Questions and predictions on a minibinder for a phage tail assembly protein

The target is a phage tail assembly protein from bacteria.

Target sequence: MEKITLEYPVEIDGQNYGELSMRRPVLRDMLIAEQKGGSDLKKESVTFSNLCEVTPEIIQALDMKDYKKLQAVYSGFLS

Starting design, a minibinder of 83 residues: ESKVVKYNKKLIKALKSYDEAGANKMRKKLVKAVREAKAAGDKKQEKEAEEAVKELEKVHEEAEIEQKPYAGQTINQIKHILA

Here is the predicted structure of the unmutated complex.
Amino acid sequence: MEKITLEYPVEIDGQNYGELSMRRPVLRDMLIAEQKGGSDLKKESVTFSNLCEVTPEIIQALDMKDYKKLQAVYSGFLS
Amino acid sequence: ESKVVKYNKKLIKALKSYDEAGANKMRKKLVKAVREAKAAGDKKQEKEAEEAVKELEKVHEEAEIEQKPYAGQTINQIKHILA
């Protein structure tokens, strides 16, 4: 698990989220996102929702600066 | 049957039937019911919410990848309210 500290916390259902944790992806994570379909951005956001074990609402509410942190962590797992 | 028990049963049913939209709907209703119980000092429903967390932790452990976020977020939200 890699921790991502959010510079811009997300408020969902009256609760603030200031940190996410992302697990390493396996191929099944990618297959699940492909099954869901949609744009590349949509599929990526579904992947992050599953890897961080939070609902898509939280991922969709992220500031793009923090979303790029998730992308960086994800890329780091693959390198 | 209290709202907490009712919505937790419906949430678990949705999780086990792979109904993401239903699970999300029941998560929101359950969290709202727990907040209302805490604000009202309803100790019976607060205890039921504690038991719901234990049940949801078991369901989360067994859940598929797509269902884990809904169970996990519910557990986190309830624990936060009761803390």

All the structures here are computed, and every change in binding is likewise a prediction, not a measurement.

1. The starting design is the first baseline. At the head of its helix 4, binder I65 lies against target R28, I32 and N50. What does I to P at position 65 do? Prediction: the mutation is computed to be unfavorable, so the baseline stays. P65 still touches R28 and I32 but no longer reaches N50, although the neighboring binder residue P69 now does. Proline is smaller than isoleucine, and the likely cost is a less complete fit against this patch.

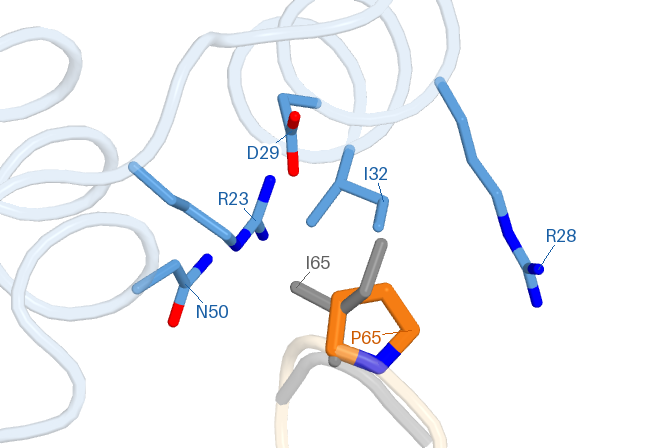
I to P at position 65, with the old side chain in gray, the new one in orange and target residues R23, R28, D29, I32 and N50 in blue. In every panel, a dashed line is a polar contact in that particular model; only those that persist from model to model count as bonds in the text.

2. Next to it on helix 4, binder E66 rests against target I32. Does it matter if this acid becomes a small, uncharged residue, E to T at position 66? Prediction: hardly at all; the design comes out level with the baseline, which is kept. T66 makes only slight contact with I32, K36 and N50. The inference is that a negative charge is not essential here, even with the target's K36 nearby.

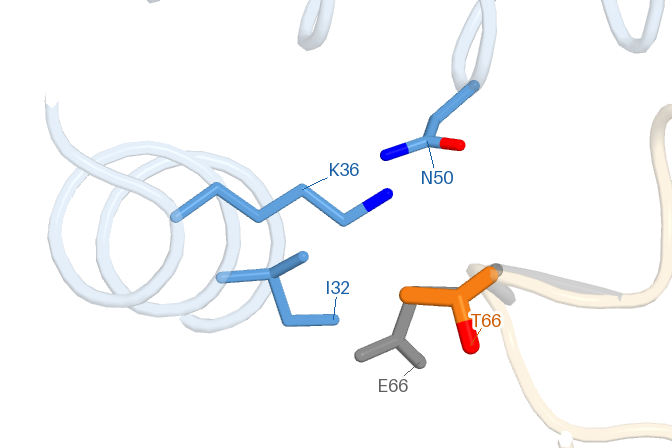
E to T at position 66, near target residues I32, K36 and N50.

3. Back at position 65, what if the oily side chain gives way to a long, charged one, I to R? Prediction: this design is less likely to bind, by the model, and is not carried forward. The baseline's I65 touches R28, I32 and N50, whereas R65 has no placement the model can trust. A positive charge is probably a poor replacement for an oily group beside the target's own R28.

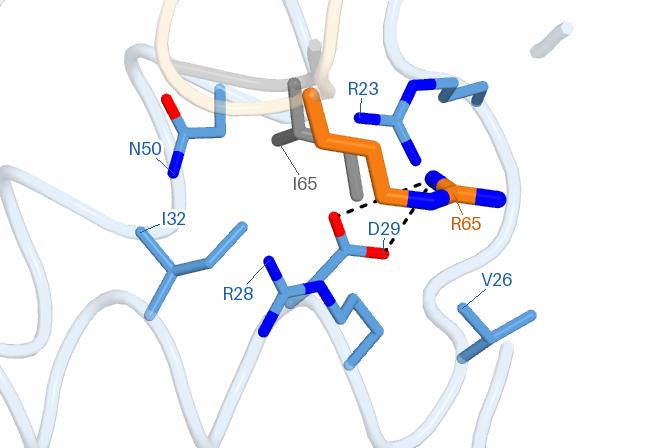
I to R at position 65, with target residues R23, V26, R28, D29, I32 and N50.

4. Further along helix 4, binder Y70 lays its ring against target T55 and P56. How does the design fare with Y to G at position 70, which removes the side chain altogether? Prediction: it underperforms the baseline in silico by a wide margin, and Y70 stays. Glycine has nothing to put in the ring's place, and the model finds no reliable position for it. Losing the broad aromatic surface is the likely reason.

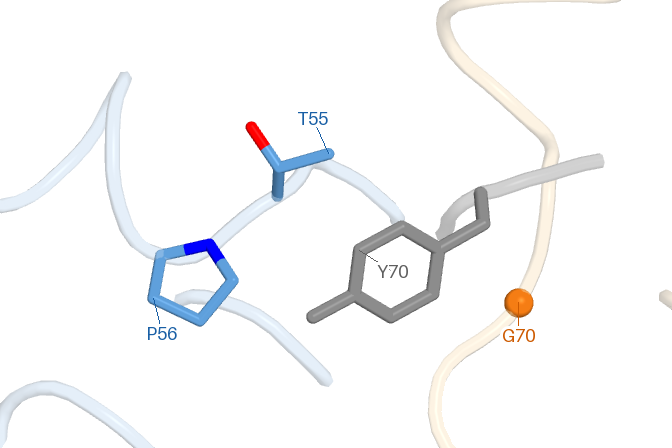
Y to G at position 70, beside target residues T55 and P56.

5. Two mutations on helix 2 come together: R to Q at position 27 and E to K at position 36. Binder R27 forms salt bridges with target D13 and E57, while E36 has no lasting contact with the target. What is their joint effect? Prediction: the pair is computed to be favorable, and both mutations enter the baseline. The contacts don't explain it. Q27 only grazes D13, K36 touches the target no more than E36 did, and binder Q77 loses its hydrogen bond to D13. The one gain is binder R35 resting against G14. Which mutation helps cannot be told from this design.

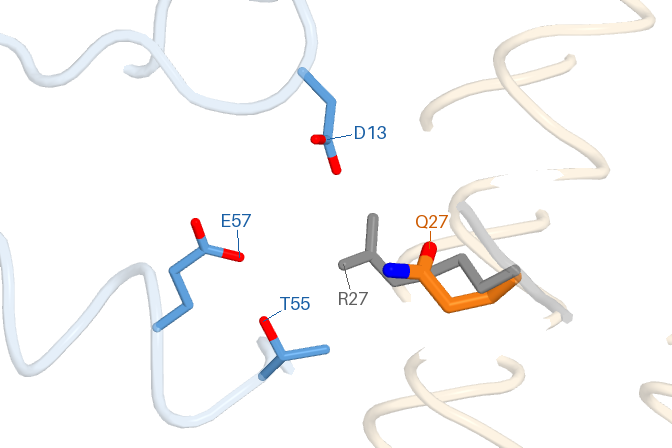
R to Q at position 27, with target residues D13, T55 and E57.

6. In the new baseline, binder Q73 on helix 4 hydrogen-bonds to both the backbone and the side chain of target T55, and also lies against V54 and T55. Can a shorter side chain with the same amide group do this work, Q to N at position 73? Prediction: the design is far less likely to bind, by the model, so Q73 remains. N73 cannot be placed with confidence. Asparagine is one carbon shorter, which may leave its amide badly positioned for T55.

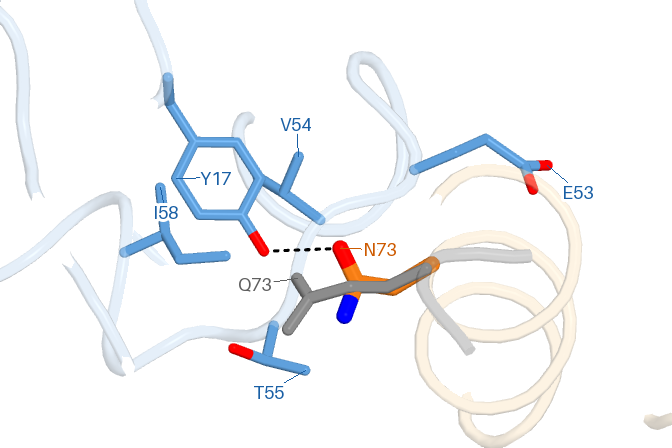
Q to N at position 73, with target residues Y17, E53, V54, T55 and I58.

7. Two helix 4 residues change at once: E to A at position 66 and Y to K at position 70. Binder E66 lies against target I32 and K36, and Y70 against T55. What becomes of the design? Prediction: it is computed to be strongly unfavorable, and neither mutation is kept. Neither new side chain has a dependable position. The two effects cannot be separated, but lysine lacks the aromatic ring of Y70, and losing that ring is a plausible part of the cost.

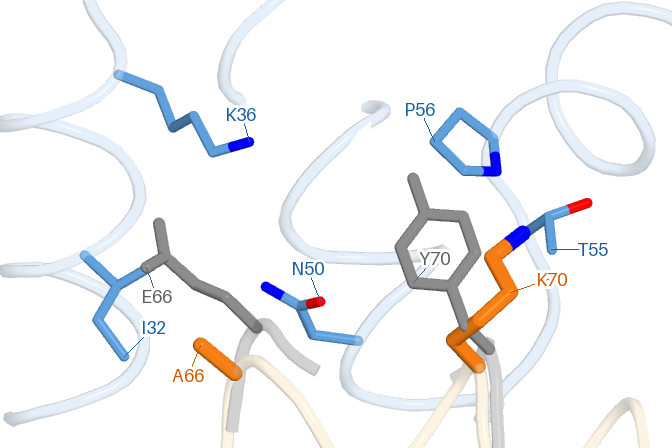
E to A at position 66 and Y to K at position 70, laid onto the earlier design's pose, with target residues I32, K36, N50, T55 and P56.

8. On helix 2, binder E20 forms a salt bridge with target K36. What if its charge is reversed, E to K at position 20? Prediction: the design falls far behind the baseline in silico, and E20 stays. The salt bridge is gone, and the model does not settle on a position for K20. Two lysines carry like charges, so repulsion in place of attraction is the likely reason.

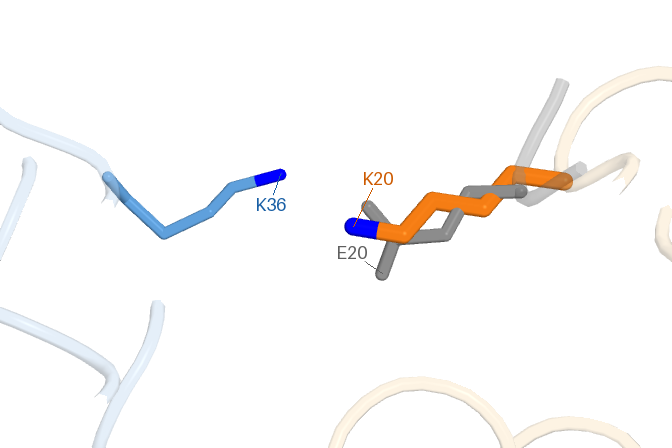
E to K at position 20, facing target residue K36.

9. In the loop just before helix 4, binder E64 forms a salt bridge with target R28. Would an oily side chain serve there, E to L at position 64? Prediction: this design underperforms the baseline in silico and is set aside. L64 keeps no lasting contact with the target, and the neighboring binder residue E66 also loses its touch on I32. Leucine has no charge to offer R28, which probably accounts for at least part of the loss.

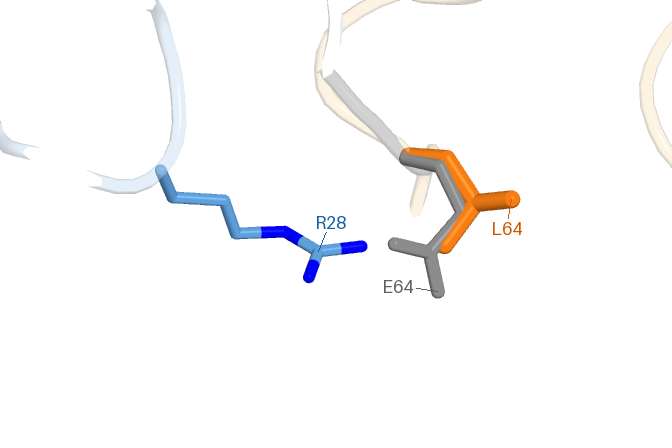
E to L at position 64, near target residue R28.

10. Binder K68, on helix 4, lies along target E53. What follows from K to L at position 68, which keeps some bulk but drops the charge? Prediction: the mutation is computed to be highly unfavorable, and the baseline is unchanged. The contact with E53 is lost, and L68 has no position the model trusts. A positive side chain suits an acidic neighbor, and leucine cannot offer that attraction.

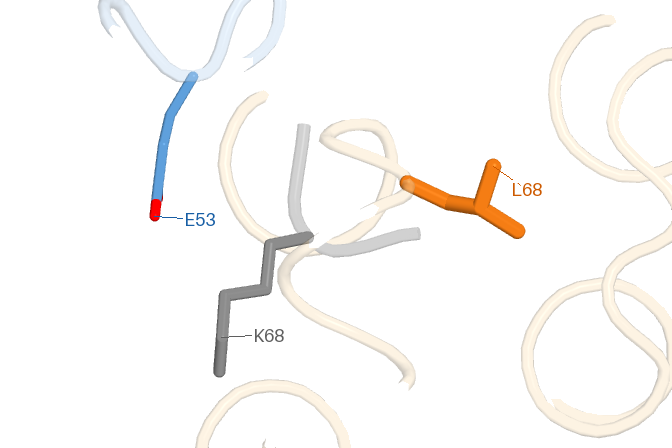
K to L at position 68, laid onto the earlier design's pose, with target residue E53.

11. Binder G72 sits within helix 4 and only grazes target E53. What does adding a single methyl group do, G to A at position 72? Prediction: the design is far more likely to bind, by the model, and A72 joins the baseline. Its own contact with E53 remains slight, while binder N76 gains a hydrogen bond to target Q15. These contacts hardly explain so large a gain. Alanine is generally more at home in a helix than glycine, which may contribute.

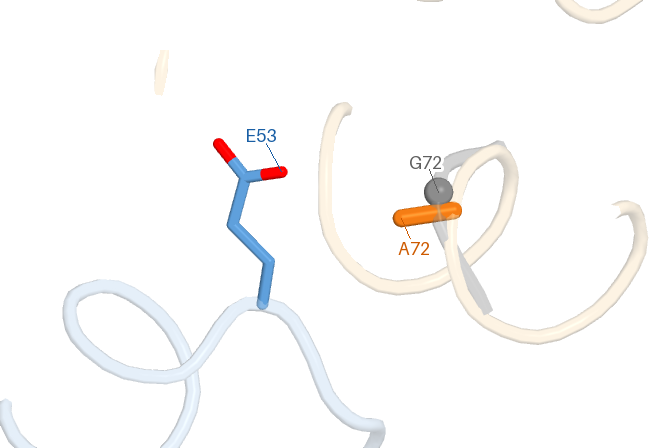
G to A at position 72, near target residue E53.

12. The baseline now carries Q27, K36 and A72. What happens if position 27 alone returns to its original residue, Q to R? Prediction: the design outperforms the baseline in silico, and R27 is carried forward with K36 and A72. Where Q27 only grazed D13, R27 forms salt bridges with target D13 and E57 and rests against T55. Its positive charge suits the two acids. The result also hints that the earlier gain from the paired mutations came from K36 rather than Q27, though K36 was never tried alone.

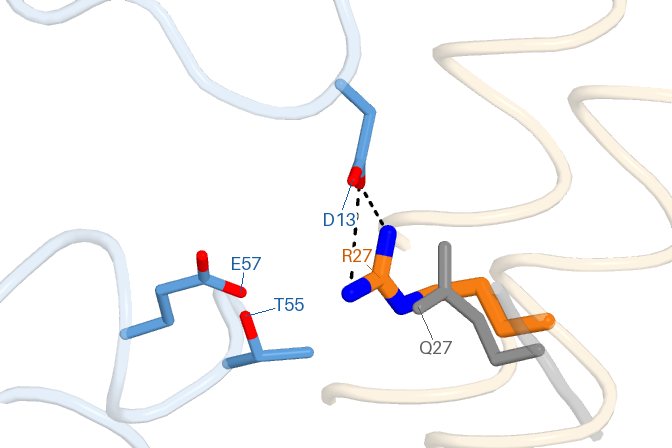
Q to R at position 27, with target residues D13, T55 and E57.

13. Position 66 tolerated an uncharged threonine. Does it also tolerate a positive charge, E to K? Prediction: no; the design is much less likely to bind, by the model, and E66 stays. K66 still lies against target I32, and binder A72 even gains a contact with E53. However, K66 also sits close to target K36, and repulsion between the two positive charges is the likely problem.

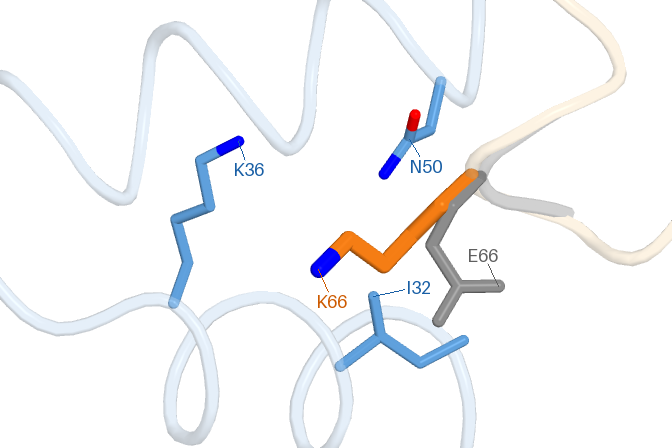
E to K at position 66, with target residues I32, K36 and N50.

14. Two mutations arrive together: E to D at position 64, in the loop, and A to G at position 72, on helix 4. In the baseline, binder E64 has only slight contact with target R28, and A72 only slight contact with E53. Is the pair an improvement? Prediction: it is computed to be strongly unfavorable, and both are dropped. This happens even though D64 forms a salt bridge with R28 and binder E66 gains one with K36. G72 loses its light contact with E53. Since G to A at position 72 gave a large predicted gain, undoing it may well account for much of the loss, but the effect of D64 is not isolated.

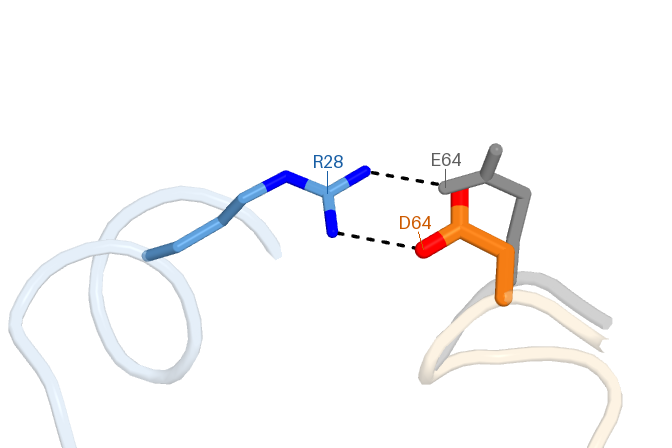
E to D at position 64, with target residue R28.

15. Here a proline enters helix 2 and another leaves helix 4: E to P at position 20 and P to V at position 69. Binder E20 holds a salt bridge with target K36, and P69 lies against E53 and V54. How do they fare together? Prediction: the design falls well short of the baseline in silico, and neither is kept. P20 can only brush K36, while V69 keeps its contacts and adds N50. Binder E66 picks up a salt bridge with K36 but leaves I32, K28 loses D13, and K68 loses E53. The blame cannot be divided, though losing the charge of E20 is a plausible part of it.

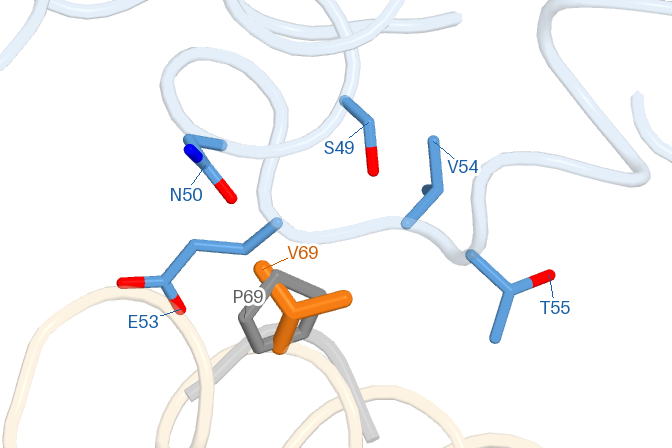
P to V at position 69, with target residues S49, N50, E53, V54 and T55.

16. Does Q to N at position 73 fare differently now that the baseline has R27 and A72? Binder Q73 again hydrogen-bonds to the backbone and side chain of target T55, and rests against T55 and I58. Prediction: the design is again far less likely to bind, by the model, and Q73 stays. N73 this time has a position, touching T55 and hydrogen-bonding to Y17, but both hydrogen bonds to T55 are lost. So are the R27 salt bridge with E57, the K28 salt bridge with D13 and the N76 hydrogen bond to Q15. The shorter side chain again seems a poor substitute.

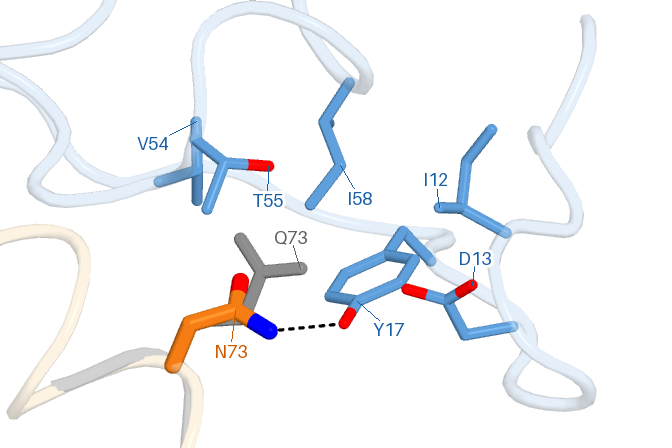
Q to N at position 73, with target residues I12, D13, Y17, V54, T55 and I58.

17. Could a ring that can form hydrogen bonds replace the oily side chain of binder I65, I to H at position 65? Prediction: the mutation is computed to be highly unfavorable, and I65 stays. H65 does gain hydrogen bonds to target R23 and D29 and rests against R23, but it gives up R28, I32 and N50. The new polar contacts apparently do not repay the lost oily one.

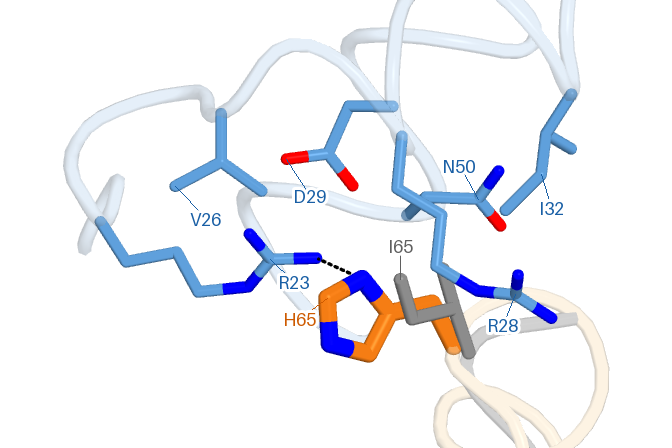
I to H at position 65, with target residues R23, V26, R28, D29, I32 and N50.

18. Near the end of helix 4, binder N76 hydrogen-bonds to target Q15. Is a smaller polar residue enough, N to T at position 76? Prediction: this design is less likely to bind, by the model, and N76 is kept. T76 only skims Q15 and the hydrogen bond is gone, although binder Q77 now rests against Q15. Threonine lacks the amide group of asparagine, which probably matters opposite Q15.

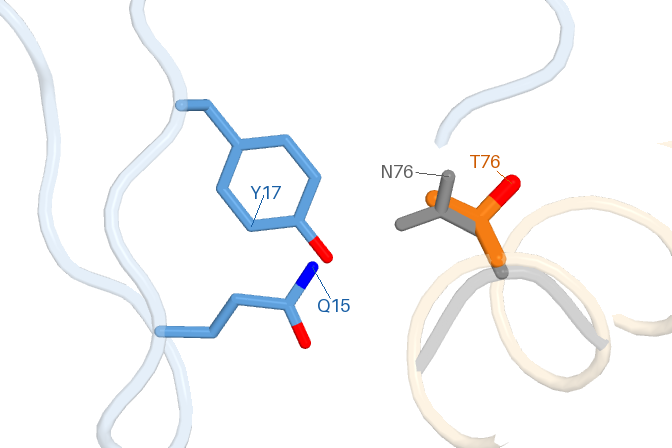
N to T at position 76, with target residues Q15 and Y17.

The overall best is therefore the baseline that carries E to K at position 36 and G to A at position 72, with R27 as it was at the start. It is predicted to be far more likely to bind than the starting design.

Final design: ESKVVKYNKKLIKALKSYDEAGANKMRKKLVKAVRKAKAAGDKKQEKEAEEAVKELEKVHEEAEIEQKPYAAQTINQIKHILA

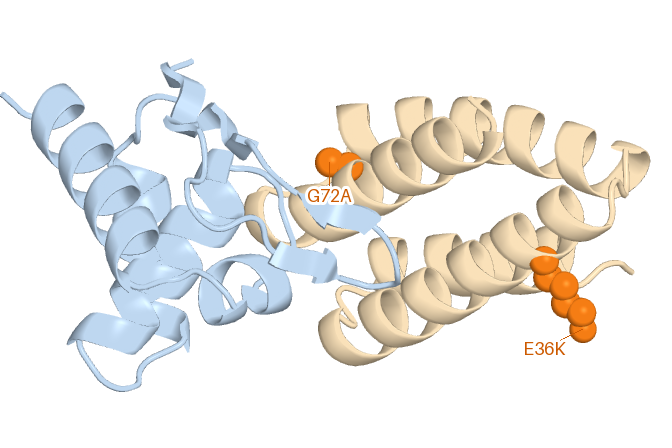
The whole final complex, with the target in pale blue, the binder in pale orange and the side chains that differ from the start as orange spheres.

What does this target want from a binder? The predictions favor charges that answer its own. On helix 2, keep an acid at position 20 for target K36 and arginine at position 27 for D13 and E57. On helix 4, keep lysine at position 68 beside E53. Position 66 accepts glutamate or threonine, but lysine there, close to K36, is best avoided. At position 64, glutamate is favored over leucine near R28; aspartate was tried only alongside another mutation, so its merit is open.

Helix 4 also needs particular shapes. Position 65 calls for isoleucine against R28, I32 and N50, as proline, arginine and histidine all do worse. Position 70 wants the tyrosine ring against T55 and P56: glycine is strongly disfavored, and lysine failed in a paired design. Position 73 needs the full length of glutamine for T55, and position 76 the amide of asparagine for Q15.

Not every gain comes from a contact. Alanine is clearly favored over glycine at position 72, and lysine at position 36 probably helps, though neither gain is explained by what the side chain touches. Valine at position 69 remains unsettled, since it was tried only with proline at position 20. Binder residues K28, R35, H60, Q77 and H80 also meet the target in the final model, but none was mutated, so their importance is untested.